Engineer: A loop glycine, with no side chain to cover its backbone, sits in this site on YigI, a medium/long-chain acyl-CoA thioesterase from Actinomycetes.

The target is: MPETLLPRADEVERLILASPFHRWLGLRVTALSERSITVQAPWREEFVSDPGRGTAHGGVLAAMADLAADWALVGTIGRAVPTVDLRVDYLRPARPGPLTAVGTVVKPGRQVSVSEAVVTGADGKVVAVGRGTFLSAVEGASR

The starting 70-residue minibinder is: SLQILEVEARSEKHKKAIKKIALKRGLRFTVHKGPADEDNKNAENGLAVYINIFVESEDIPSLKKEIAAQ

Predicted complex (target, then binder):
């Protein structure tokens, strides 16, 4: 009898899309492992920060980093958890095209977990990196 | 819709029974430790094992009933 039977990427996608915001982003889960998740959002014109530039708003990149880092924990602790903090470094403009975020668990913890995310643009170049702490503790039994 | 049912295992035997039920139903699950419910007399250092079962919402009542029979 296995200790754990990891959910499939399409099952996690159904869970992540329970959020109206994630549905609005059009999120897809394209890969899942015990300690990582890959999500992709198709481009939306609403992502544009400044019409003259045409590049993605930093808030969108931060949202991608946050949700990827958070949902990377699903293979370890079986659920997404509240973000305690998130630091994002914006490294390059994100031009129109699908955005991809890879979340990776750095340290799973009983009270607090640490995860990171790498956000890439359609050209495969890194546009942002994030690192956060997440509240792993359960405040009660079954919710 | 797909949901996560979190179940506190009260013993190693209970944990195995819950996992067996999930496997029989073809369901996926993860296992983690977290703060025990205050009424859990078997908790060690205030911790309990939790099984998170990925299950369709319409199947939750029957799954809960089967688990409760353990």

How do they meet?

Analyst: That glycine, target Gly78, touches binder Thr30, Asn52 and Phe54. The binder's second strand runs along the target's N-terminal segment, while its first helix offers lysines to target Glu3. Every structure and outcome here is predicted, with no binder made or assayed.

Engineer: The first round changes the binder with glutamate in place of Lys15 and methionine in place of Phe29. What happens?

Analyst: The pair is computed to be unfavorable. Lys15 forms a salt bridge with target Glu3, which glutamate would probably repel, and Phe29 rests against target Thr4 and Leu5. The variant has no reliable placement, so its contacts are unknown.

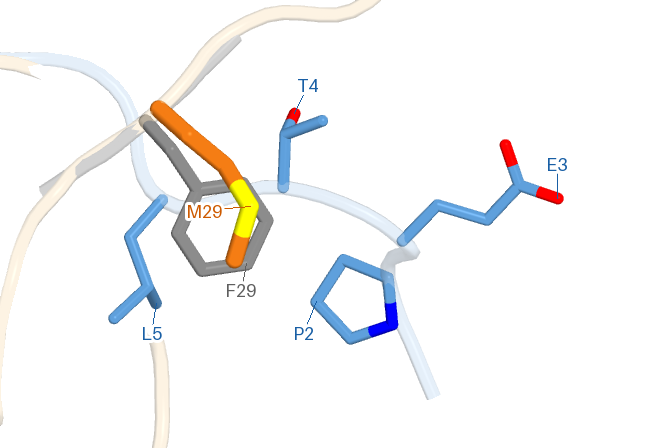
Methionine in place of Phe29, with the old side chain gray, the new one orange, and target Pro2 through Leu5 blue. The close-ups each come from a single predicted structure, whose polar contacts are dashed; the discussion ignores those that don't recur across predictions.

Engineer: What about arginine in place of Asn52 and glutamine in place of Phe54, on the third strand?

Analyst: That is computed to be strongly unfavorable. Asn52 hydrogen-bonds to the backbone of target Ile77 and Gly78, and Phe54 covers target Pro7, Leu15 and Val74. The new arrangement is uncertain, but polar glutamine may suit that greasy patch poorly.

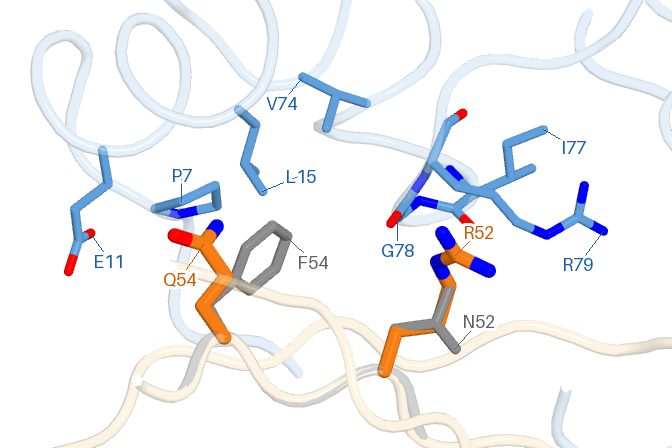
Arginine in place of Asn52 and glutamine in place of Phe54, overlaid on the earlier pose near target Leu15 and Gly78.

Engineer: And arginine in place of Lys15, valine in place of Phe29 and tryptophan in place of Phe54?

Analyst: Together they are computed to be very unfavorable. No dependable pose emerges, although the swaps preserve positive charge for target Glu3 and hydrophobic character for target Leu5 and Leu15. Shape may matter too.

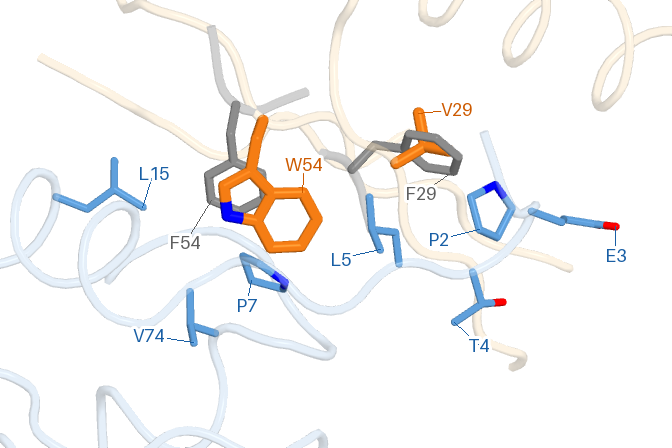
Tryptophan in place of Phe54 and valine in place of Phe29, with target Leu5, Pro7 and Leu15.

Engineer: How does aspartate in place of Arg28 fare?

Analyst: This second-strand swap is computed to be strongly unfavorable. Nearby target Arg8 might seem to invite an acid, but Arg28 lies along target Leu5, Leu6 and Pro7 and hydrogen-bonds to the Leu6 backbone. Aspartate probably cannot replace that reach or hydrogen-bond donor, though its position is unresolved.

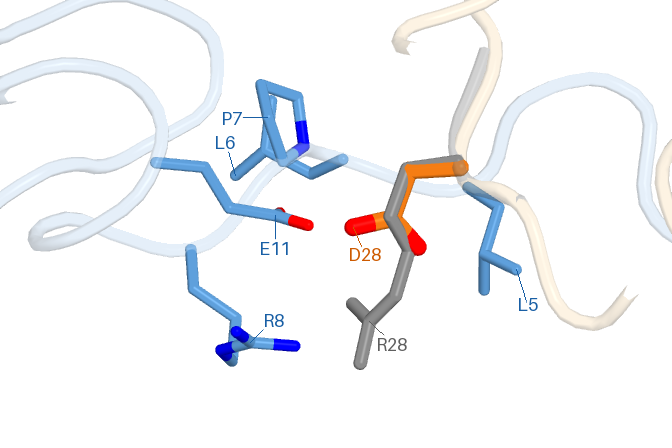
Aspartate in place of Arg28, superimposed on the earlier pose beside target Leu6 and Arg8.

Engineer: Along that strand, what of threonine in place of Phe29 and tyrosine in place of Val31?

Analyst: The computed effect is unfavorable. The originals touch target Glu3, Thr4 and Leu5, and without a trustworthy new pose, I cannot say which contact suffers.

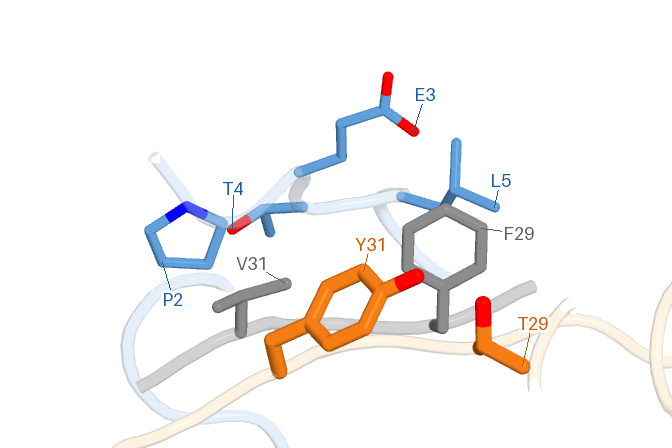
Threonine in place of Phe29 and tyrosine in place of Val31, beside target Pro2 through Leu5.

Engineer: Take histidine in place of Leu23, alanine in place of Phe29 and leucine in place of Asn52.

Analyst: That round is computed to be highly unfavorable. Leu23, on the first helix, touches target Met1 and Pro2. The variant's placement is unclear, but alanine removes a ring and leucine cannot reproduce asparagine's hydrogen bonds, so several losses may combine.

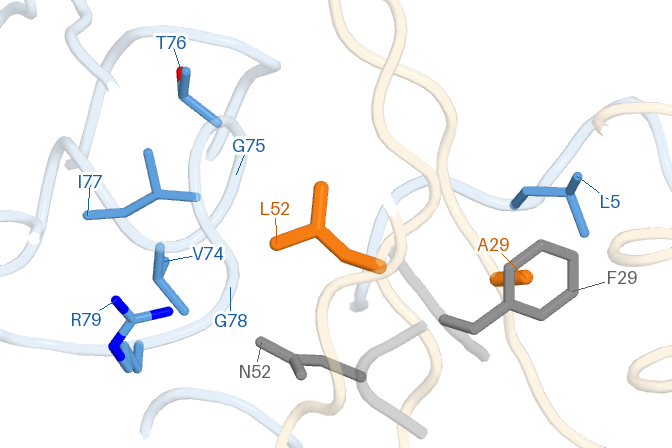
Alanine in place of Phe29 and leucine in place of Asn52, near target Leu5, Ile77 and Gly78.

Engineer: What does phenylalanine in place of His32 do?

Analyst: It is computed to be neutral, so the starting design stays. The ring keeps target Ile77 and adds target Gly109, Arg110 and Ser136. Possibly offsetting this, binder Lys33 approaches the like-charged Arg110, and binder Asn52 loses its bond to target Gly78.

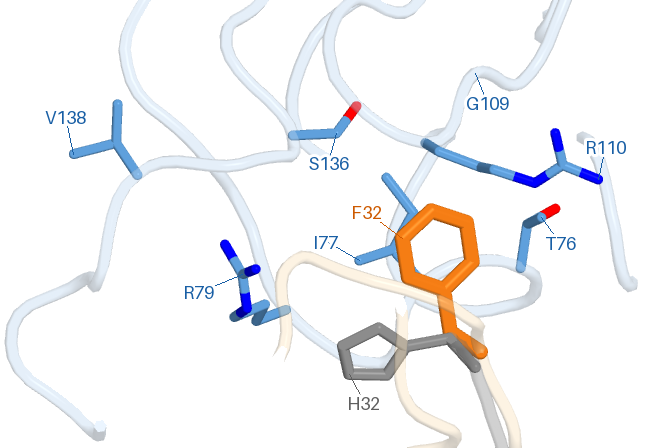
Phenylalanine in place of His32, among target Ile77, Gly109, Arg110 and Ser136.

Engineer: And tryptophan in place of His32 with tyrosine in place of Phe54?

Analyst: Computed to be strongly favorable, this becomes the best design so far. Trp32 touches target Ile77, as histidine does. Tyr54 retains target Pro7 and Leu15, leaves target Val74 and hydrogen-bonds to the target's Gly78 backbone, while binder Thr30 and Asn52 lose their bonds there. The new hydroxyl may help, but neither swap is isolated.

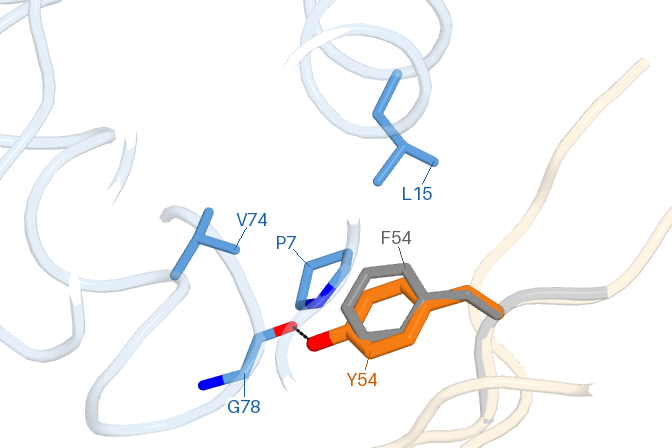
Tyrosine in place of Phe54, with target Pro7, Leu15, Val74 and Gly78.

Engineer: From there, how about valine in place of Arg28 and leucine in place of Phe29?

Analyst: The combination is computed to be very unfavorable. The originals line the target from Thr4 to Arg8. No clear pose results, but smaller side chains plausibly cover less, and valine cannot supply arginine's hydrogen bond.

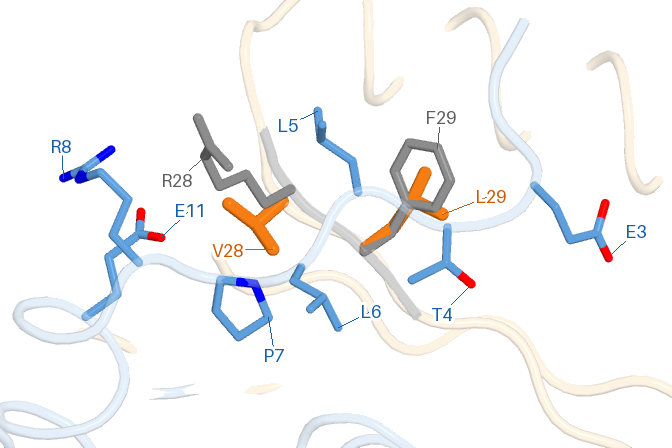
Valine in place of Arg28 and leucine in place of Phe29, overlaid on the earlier pose along target Thr4 through Arg8.

Engineer: Suppose we have isoleucine in place of Thr30 and proline in place of Lys64.

Analyst: That is computed to be unfavorable. Isoleucine keeps target Thr4 and Gly78 and adds target Leu6, Pro7 and Gly75. However, Lys64's hydrogen bond to the target's Arg143 backbone disappears, and proline may disrupt the binder's second helix. Either swap could be responsible.

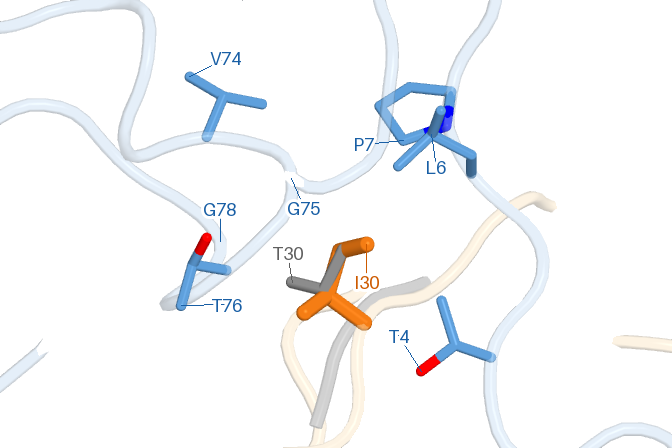
Isoleucine in place of Thr30, near target Thr4, Leu6, Pro7, Gly75 and Gly78.

Engineer: What about valine in place of Thr30?

Analyst: This swap is computed to be favorable and carries forward. Both residues touch target Thr4 and Gly78, so contacts alone don't explain it. Threonine no longer hydrogen-bonds to the target here, and a similarly sized nonpolar group may be easier to bury.

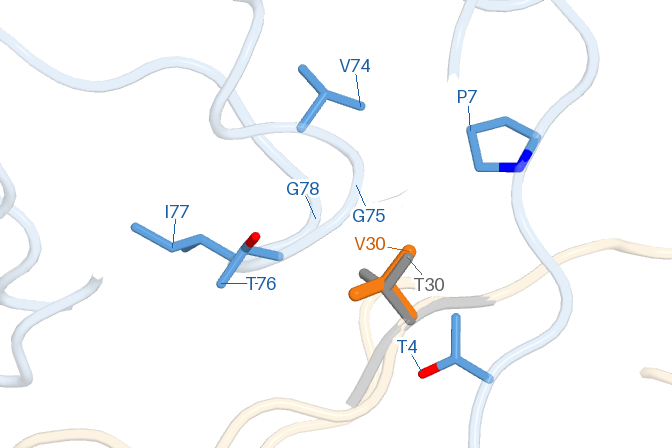
Valine in place of Thr30, near target Thr4, Ile77 and Gly78.

Engineer: Next is isoleucine in place of Glu6 with asparagine in place of Lys19.

Analyst: The computed result is strongly unfavorable. Glu6, on the first strand, gives up salt bridges to target Arg79 and Arg143, and Lys19's bridge to target Glu3 dwindles to a graze. Isoleucine's contact with target Ala141 and backbone bond to target Ser142 apparently cannot compensate.

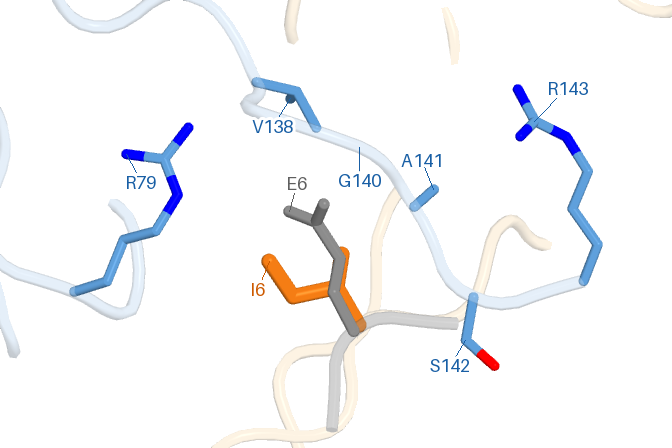
Isoleucine in place of Glu6, with target Arg79, Ala141, Ser142 and Arg143.

Engineer: And leucine in place of Arg28?

Analyst: Leucine is computed to be highly unfavorable, with no settled pose. Alongside aspartate and valine, it suggests this position needs arginine's length and its bond to the target's Leu6 backbone.

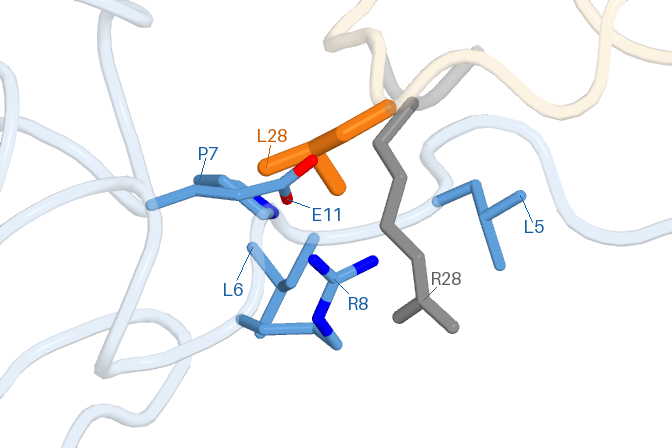
Leucine in place of Arg28, superimposed on the earlier pose beside target Leu5 through Arg8.

Engineer: How does glutamate in place of Leu47 compare?

Analyst: It is computed to make essentially no difference, so leucine stays. Either third-strand residue leans against target Arg110, and glutamate forms no salt bridge despite its opposite charge.

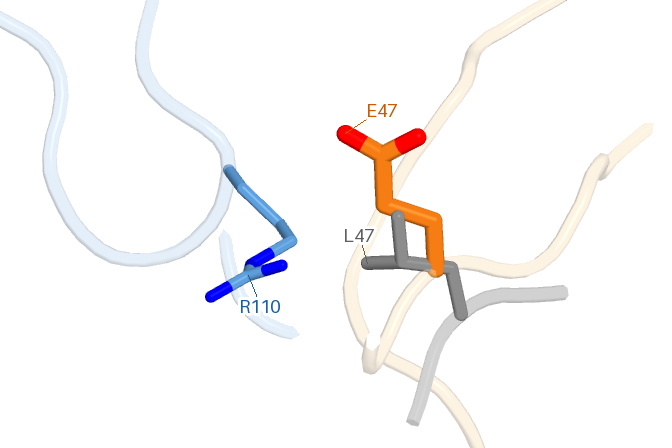
Glutamate in place of Leu47, beside target Arg110.

Engineer: What follows from tyrosine in place of Val30?

Analyst: A strongly unfavorable change is computed. Valine fits against target Thr4 and Gly78, where a large ring may lack room, though there is no reliable pose to confirm that.

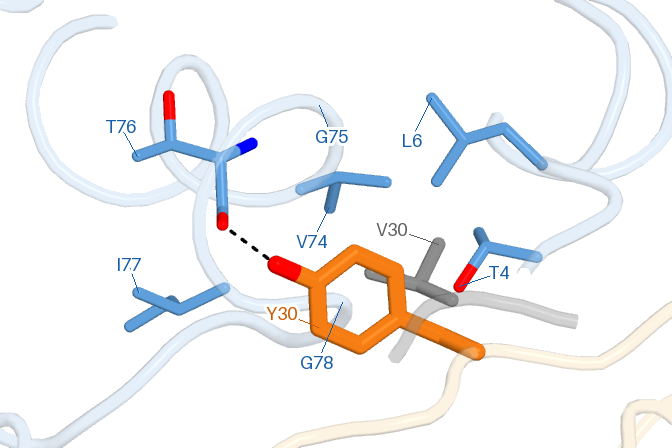
Tyrosine in place of Val30, near target Thr4 and Gly78.

Engineer: Consider glutamate in place of Lys19 and tyrosine in place of Phe29.

Analyst: These are computed to be very unfavorable together. Glutamate loses lysine's salt bridge to target Glu3 and hydrogen bond to the target's Pro2 backbone. Tyrosine keeps the backbone pairing with target Leu5 but leaves target Thr4. Charge reversal is a plausible cause, though not isolated.

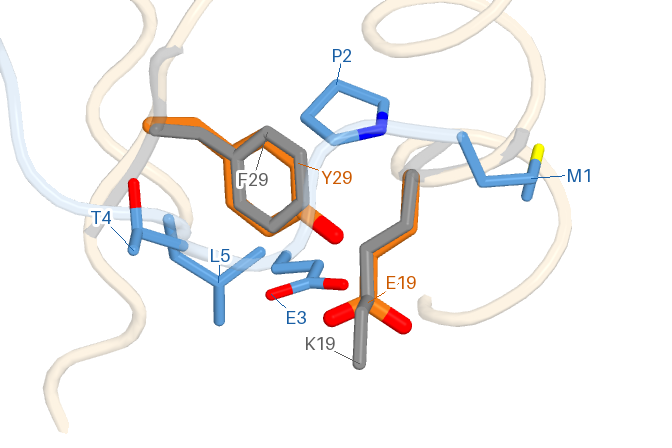
Tyrosine in place of Phe29 and glutamate in place of Lys19, along target Met1 through Leu5.

Engineer: And glutamate in place of Lys16, serine in place of Asp37 and tyrosine in place of Val49?

Analyst: The trio is computed to be favorable and is kept. Neither Lys16 nor Val49 has a steady target partner; now Glu16 sits near like-charged target Glu3, which Tyr49 just brushes. Binder Glu6 and loop position 37 both lose salt bridges to target Arg143. These contacts don't explain the gain.

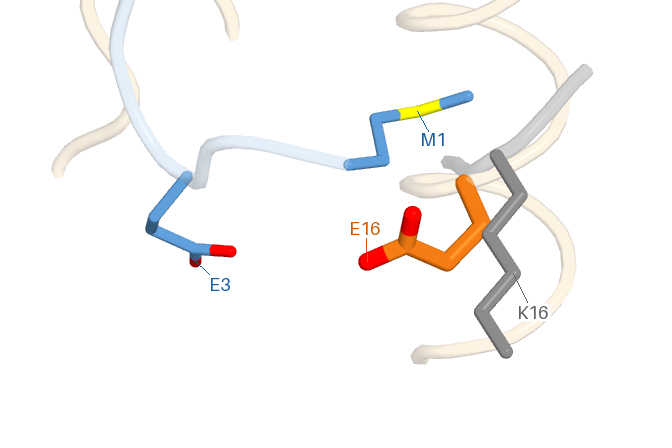
Glutamate in place of Lys16, near target Met1 and Glu3.

Engineer: Which design comes out best overall?

Analyst: That one, computed to be far more favorable than the start. It carries Glu16, Val30, Trp32, Ser37, Tyr49 and Tyr54, and its interface is confidently predicted.

Its sequence is: SLQILEVEARSEKHKEAIKKIALKRGLRFVVWKGPASEDNKNAENGLAYYINIYVESEDIPSLKKEIAAQ

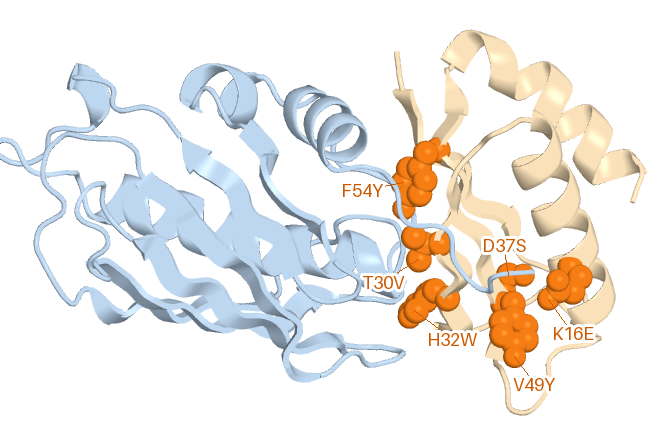
The final complex, with the target pale blue, the binder pale orange and side chains differing from the start as orange spheres.

Engineer: So what does this target want from a binder?

Analyst: The predictions favor a strand along the target's N-terminal segment, with binder Arg28 bonding to the target's Leu6 backbone and binder Phe29 paired with target Leu5, although Phe29 is never swapped alone. Around target Ile77 and Gly78, they favor a compact, nonpolar Val30, a hydrogen-bonding Asn52, and the aromatic combination of Trp32 and Tyr54. Binder Leu2 and Ile4 cover target Leu15. Charges complete the modelled interface: binder Lys15 and Lys19 meet target Glu3, while binder Glu6 and Glu56 meet target Arg79 and Arg14.

On the binder, the predictions discourage shortening Arg28, putting a bulky ring at position 30, and combinations that remove Phe29 or the salt bridges to target Glu3.